# Side-chain swaps in a nanobody against a Spirosoma lipocalin-like protein

The target, a lipocalin-like domain-containing protein from Spirosoma: MSIRVLAILLLCGLAQSSFGQAKPVRTKTNLAKEITGVWALVDKPTDTASAGSRLKFIINGHWSMTQADTMSHVTTFHHGGSYTLADSTYSETIGYANGNTANYIGTTTVFSVRLKGNTLYLKGIGNPWNEVWKRLR

The starting nanobody, numbered sequentially along the chain: QVQLQESGGGLVQPGGSLRLSCAASGSTSSIKVMGWYRQAPGKQRELVAAISREGTTLYADSVKGRFTISRDNAKNTVYLQMNSLKPEDTAVYYCTAMRLGPFPDYWGQGTQVTVSS

Structure prediction before any mutation:
């Protein structure tokens, strides 16, 4: 693959795109990029994330969550899968899990998303889950 | 640290009713969701019902229309009204408290519910 071929494949660095195409930036694209990252669960928006916090990873239509026991460092929870984002509606599905949550594979949970600085708010739609996450990356 | 104390389990005939209670004590300010899990012998623990401080509920499909979860925020207490009980409802019922998500941070010791003629 030459660098002059537009290898969305990576990267390559030189875009395969024809010269003269502009890369648009839009509000909906910005939200999808802005929720991408590594997030630590907190109780309140003013809290600081700590070691051993529950972590959520969001990237390119994939999400995962992990938490280890702070004493043994053995993973207590790990599950993840795909997500969709339409406007501010975020839907995540468990596609894989460790033994503690294996019976929830196939479950979809829907949230409305609001992002304020480095704080991600996931408010449950049709469920009681209201989550606040602090960006680590 | 949060402590959870269940009560209200017991033996009941099919079609009967029970009401479970669970009081939370300790550092309860971070607890946003309380609920109930159950575990039958040889089965995995499963979510039965959950309720937020604001009163938003979630039920397992197997109990919808028969069970009602409620909470008294002033007492930090959650209740599970179980009506039209069936033998398949036989399990240990655990009160749970969750900061966020369907995975409890705290568990009670459990209370046995047995539905048998």
């Amino acid at each position: 693959m030459s660098i002059r071929v537009l290898a969305i494949l990576l990267l390559c660095g030189l875009a395969q795109s024809s010269f003269g195409q502009a890369k648009p930036v839009r509000t909906k694209t910005n939200l999808a990029k802005e929720i991408t990252g590594v997030w630590a669960l907190v109780d309140k928006p003013t809290d600081t994330a700590s070691a051993g916090s529950r972590l959520k990873f969001i990237i390119n239509g994939h999400w995962s969550m992990t938490q280890a026991d702070t004493m043994s460092h053995v993973t207590t929870f790990h599950h993840g899968g795909s997500y969709t984002l339409a406007d501010s509606t975020y839907s995540e599905t468990i596609g894989y899990a460790n033994g503690n949550t294996a019976n929830y594979i196939g479950t979809t949970t829907v949230f409305s998303v609001r992002l304020k600085g480095n704080t991600l708010y996931l408010k449950g739609i049709g469920n009681p889950w209201n989550e606040v996450w602090k960006r680590l990356r | 640290q949060v402590q959870l104390q269940e009560s209200g389990g017991g033996l009941v005939q099919p079609g009967g009713s029970l009401r479970l209670s669970c009081a939370a004590s300790g550092s309860t300010s971070s607890i946003k969701v309380m609920g109930w899990y159950r575990q039958a012998p040889g089965k995995q623990r499963e979510l039965v019902a959950a309720i937020s401080r604001e009163g938003t509920t979630l039920y397992a499909d197997s109990v919808k229309g028969r069970f009602t979860i409620s909470r008294d925020n002033a007492k930090n207490t959650v209740y599970l009204q179980m009506n039209s009980l069936k033998p398949e409802d036989t399990a240990v019922y655990y009160c749970t408290a969750m900061r966020l998500g369907p995975f409890p941070d705290y568990w009670g010791q459990g209370t046995q519910v047995t539905v048998s003629s």

None of these binders was made or tested, so every structure and binding effect is a prediction.

## Trial 1: S52I+L100E

Under S52I+L100E, predicted binding to the target was worse, and the variant had no reliable pose. In the starting design, S52 in CDR2 had rested against target P128, and L100 in CDR3 against target L41, N130 and E131. Glutamate may have been repelled by E131, or isoleucine may have crowded P128, but the pairing left the cause open. The starting design remained the running best.

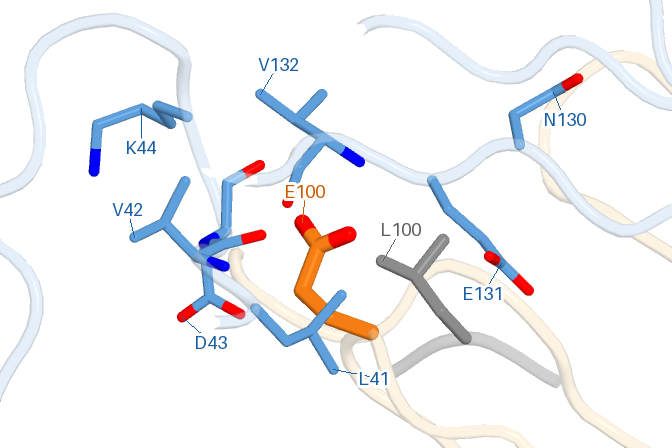
L100E laid onto the earlier pose near target L41, N130 and E131, with the old side chain gray, the new one orange and target residues blue. In every panel, a dashed line is a polar contact in that particular model; some don't hold up in repeat predictions, and the text doesn't count them.

## Trial 2: G101M+P102F

All told, the G101M+P102F variant was predicted to bind far more strongly, and it became the running best. In CDR3, G101 had only grazed target W129 and E131, whereas methionine lay against T109 and W129. Position 102 moved from target W129 to I94, Y104 and T107.

The binder's L100 also gained target R54 and M65, Q44 hydrogen-bonded to target N103, and F103 left target H79 and T101. The larger hydrophobic side chains probably covered more nonpolar surface, though neither could be credited separately.

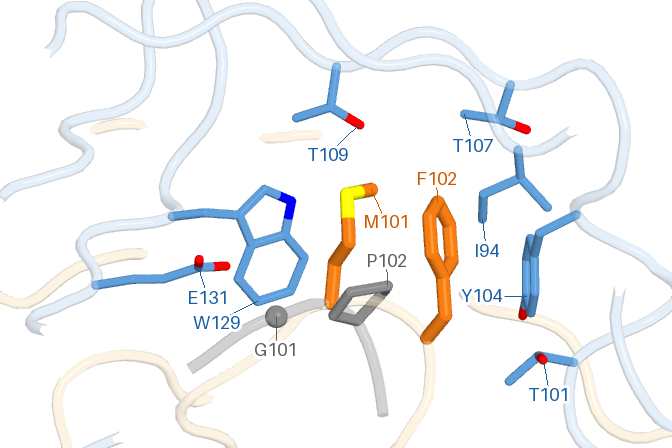
G101M+P102F with target I94, Y104, T107, T109 and W129.

## Trial 3: S52N

S52N left the nanobody about as good a binder in the prediction, and it was not kept. Asparagine preserved serine's contact with target P128 and added a hydrogen bond to its backbone, while the binder's S30 lost touch with target D43. An exposed hydrogen bond often gains little, since it replaces one to water.

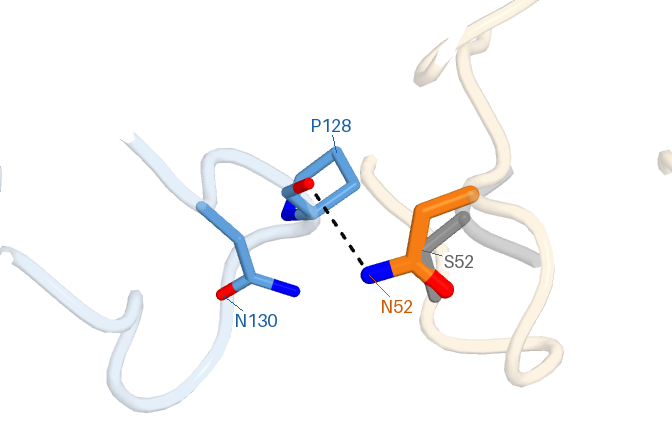
S52N beside target P128 and N130.

## Trial 4: S52Y+D105Y

Under S52Y+D105Y, computed binding was far worse, with no dependable pose, so the running best stood. The swaps removed the salt bridge from D105 in CDR3 to target R54 and put a large ring where serine had met target P128. Lost charge pairing or crowding could each have been responsible.

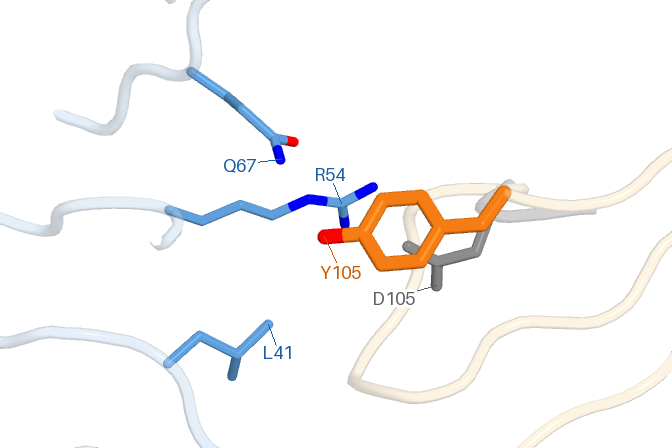
D105Y laid onto the earlier pose, with target L41, R54 and Q67.

## Trial 5: L100I+F102P

The L100I+F102P variant was expected to bind far more weakly and was set aside without a convincing pose. In the running best, L100 sat among target L41, R54, M65, F77 and W133, and F102 against I94, Y104 and T107. Isoleucine changed the branching at one hydrophobic contact and proline removed the ring from the other, so the effects were entangled.

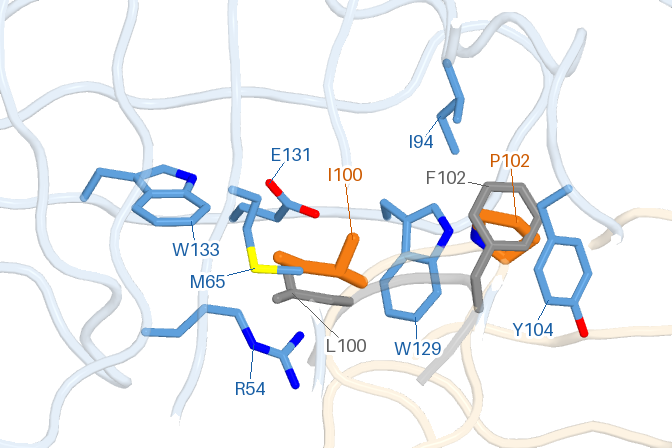
L100I+F102P with target R54, M65, I94, Y104 and W133.

## Trial 6: S30K

S30K left predicted binding essentially where it was. Serine in CDR1 had touched target D43, and lysine kept that contact while adding a salt bridge. The binder's R99 already paired with D43, which may explain why another positive charge added little. The swap was not carried forward.

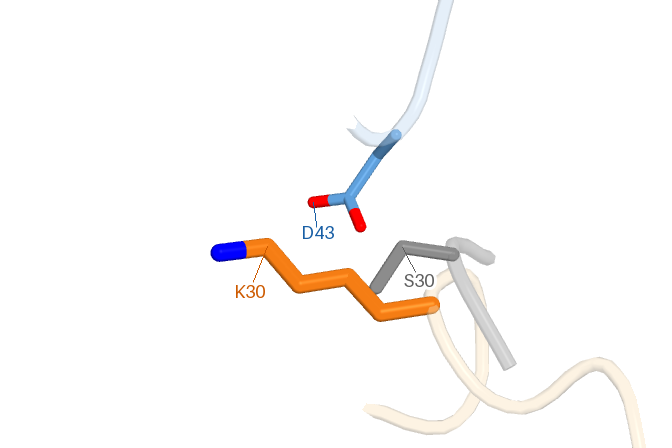
S30K next to target D43.

## Trial 7: F102P+F103G

Under F102P+F103G, modelled binding was far worse, and no pose could be trusted. Both rings were lost, that of F102 from target I94, Y104 and T107, and that of F103 from T76, F77 and N100. The backbone of F103 had also hydrogen-bonded to target R54. Less hydrophobic contact or an altered loop shape could have explained the drop, and the running best stayed.

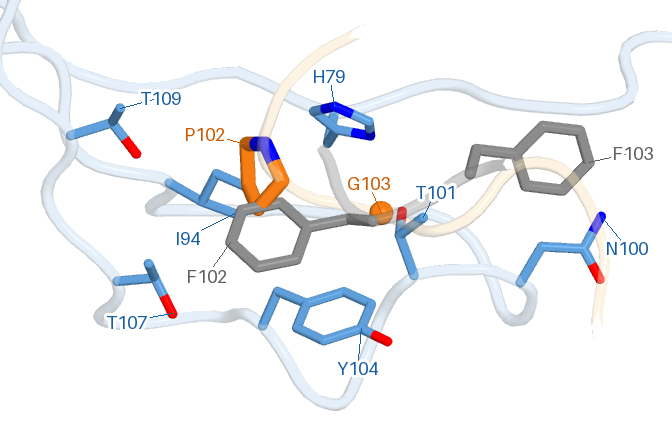
F102P+F103G with target I94, N100, Y104 and T107.

## Trial 8: K32R+S52N

Overall, the K32R+S52N variant was predicted to bind much like the running best, which it did not replace. K32 in CDR1 had hydrogen-bonded to the backbone of target D43 and N130. Arginine kept the bond to D43 but only leaned against N130, while N52 again bonded to the target P128 backbone. Both polar substitutions seemed tolerated without offering an advantage.

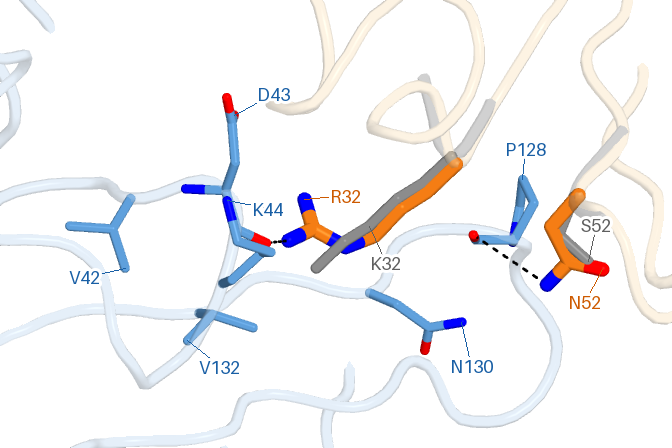
K32R+S52N with target D43, P128 and N130.

## Trial 9: S30T

S30T left the nanobody an equally good binder by prediction, and it was not adopted. Threonine touched target D43 as serine had, although the framework residue Q44 lost some packing against target N103. With serine, lysine and threonine performing alike, position 30 appeared permissive.

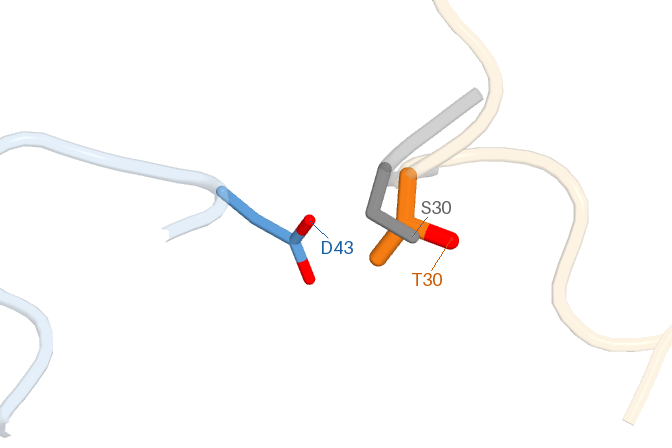
S30T beside target D43.

## Trial 10: F102I+D105N

Under F102I+D105N, predicted binding was far worse, and the pose was too uncertain to read. Isoleucine lacked the flat ring that had met target I94, Y104 and T107, and asparagine lacked the charge that had paired with target R54. Either loss might have mattered despite the modest chemical changes. The running best was retained.

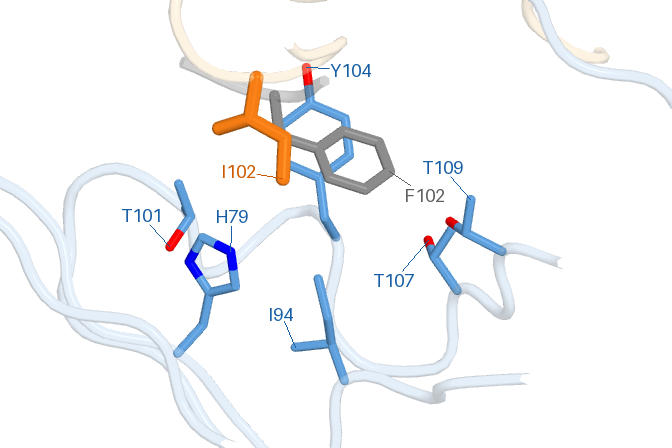
F102I with target I94, Y104 and T107.

## Trial 11: S52T

The S52T variant was computed to bind far more weakly, gave no credible pose and was dropped. Serine had sat against target P128, and threonine added only a methyl group. Since the larger asparagine was tolerated, I suspected branching at the beta carbon rather than size. That would also fit the earlier S52I variant, though no contacts were available to confirm it.

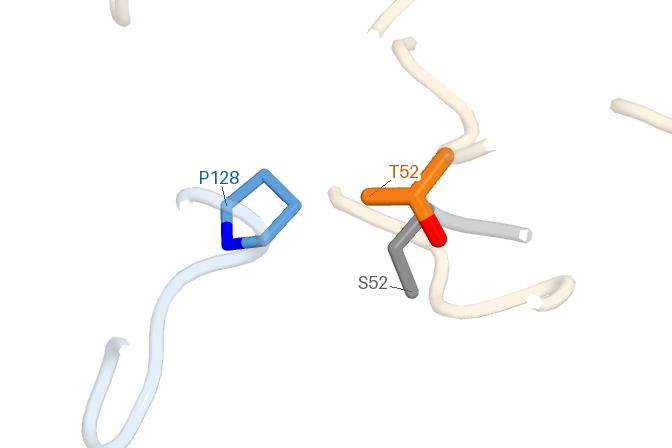
S52T beside target P128.

## Trial 12: F102P

F102P left the nanobody a far weaker predicted binder, with no settled pose, and was not kept. This swap isolated position 102: with M101 present, proline could not stand in for the ring against target I94, Y104 and T107, perhaps also because it constrained the backbone. It alone could have accounted for the losses in trials 5 and 7, which therefore said little about L100I or F103G.

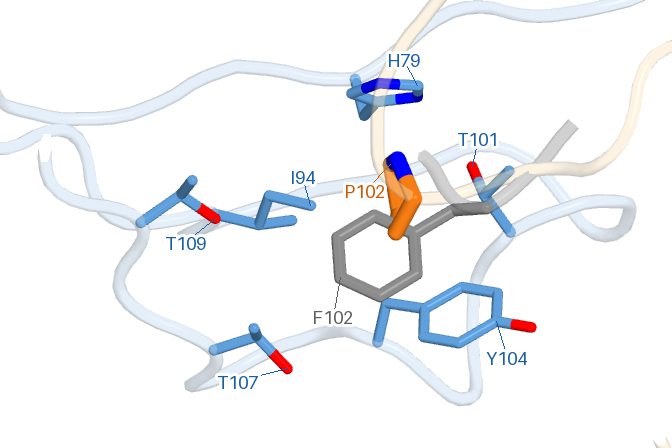
F102P with target I94, Y104 and T107.

## Trial 13: P104A

Under P104A, predicted binding was better, and the variant became the running best. The CDR3 proline had only brushed target R54, and alanine made no lasting contact, so the effect was probably indirect.

The binder's M101 gained target F111 and a backbone hydrogen bond to E131, and framework L47 reached target W129. Meanwhile R99 left target L41, and F102 left target I94. Removing proline's constraint may have let the loop settle more favorably.

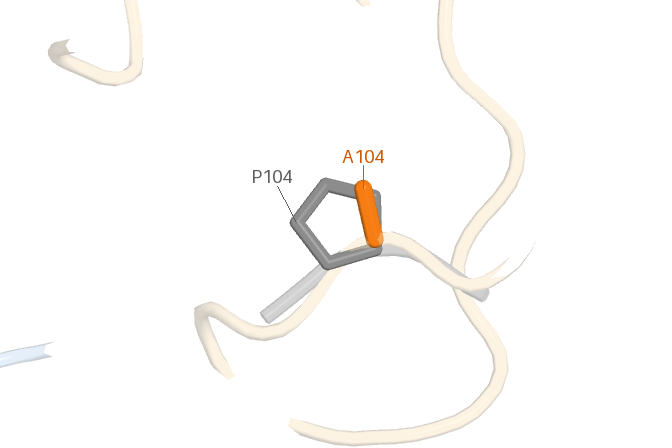
P104A, with no target residue close enough to be drawn.

## Trial 14: S52T+D105G

All told, the S52T+D105G variant was predicted to bind far more weakly and lacked a reliable pose, so the running best held. Threonine again replaced the serine beside target P128, and glycine removed the salt bridge to target R54. Because S52T had been so damaging alone, the cost of D105G could not be judged.

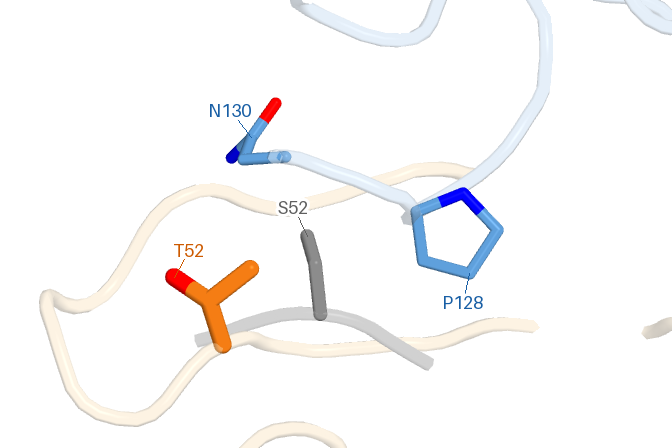
S52T with target P128 and N130.

## Trial 15: L100S+F103A

L100S+F103A left the nanobody a far stronger predicted binder, and both swaps were kept. L100 had contacted target L41, M65, F77, E131 and W133, whereas serine retained only E131 and hydrogen-bonded to R54. F103 had touched target R54, F77 and N100, and alanine kept just F77.

The binder's M101 now reached target W63 and I94, and R99 regained target L41. Trimming its bulky neighbors may have let methionine seat more deeply, though neither swap was tried alone.

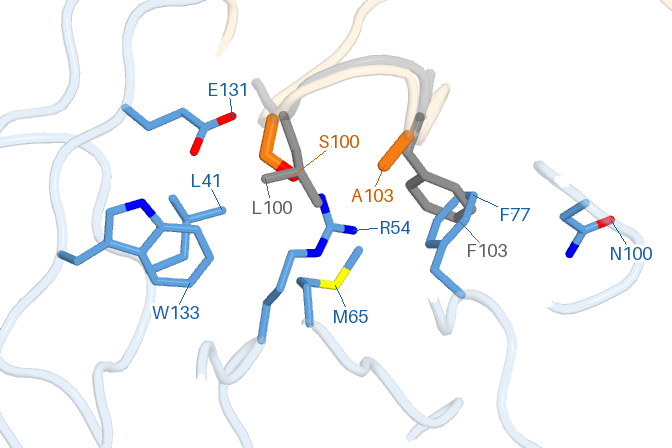
L100S+F103A with target L41, R54, M65, F77 and E131.

## The best design and what the target favored

The best design carried L100S+G101M+P102F+F103A+P104A, and was predicted to bind far better than the start, with a confidently modelled interface: QVQLQESGGGLVQPGGSLRLSCAASGSTSSIKVMGWYRQAPGKQRELVAAISREGTTLYADSVKGRFTISRDNAKNTVYLQMNSLKPEDTAVYYCTAMRSMFAADYWGQGTQVTVSS

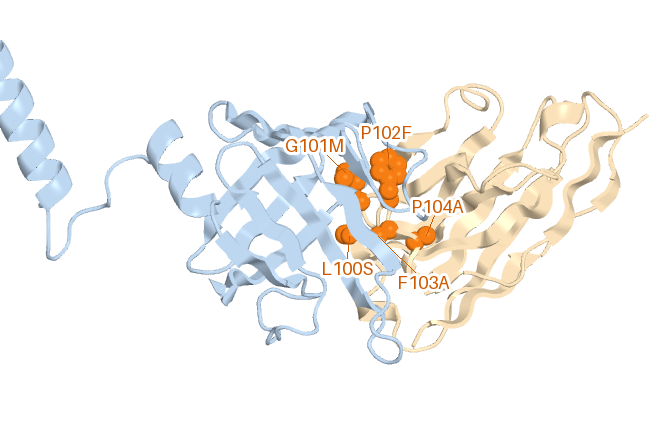
The final complex, with the target pale blue, the binder pale orange and the changed side chains as orange spheres.

The predictions favored a CDR3 with large hydrophobic side chains at 101 and 102, flanked by small residues. M101 lay against the target's strand residues W63, I94, T109 and F111 and loop residue W129, while F102 met Y104, T107 and W129. Around them, the preferred combination was serine at 100, bonded to target R54, and alanine at 103 and 104.

The binder's V33, S52, T56, L58 and M98 covered the target loop around P128 and W129. K32 and R99 engaged target D43, and framework Q44, R45 and L47 hydrogen-bonded to target N103 and Y104. D105 paired with target R54 and seemed worth keeping, although it was never changed alone.

The predictions argued most clearly against proline at 102 alongside M101, and against threonine at 52, where serine or asparagine served. Extra polar contacts from positions 30 and 52 brought no computed gain, whereas every improvement came from reshaping CDR3.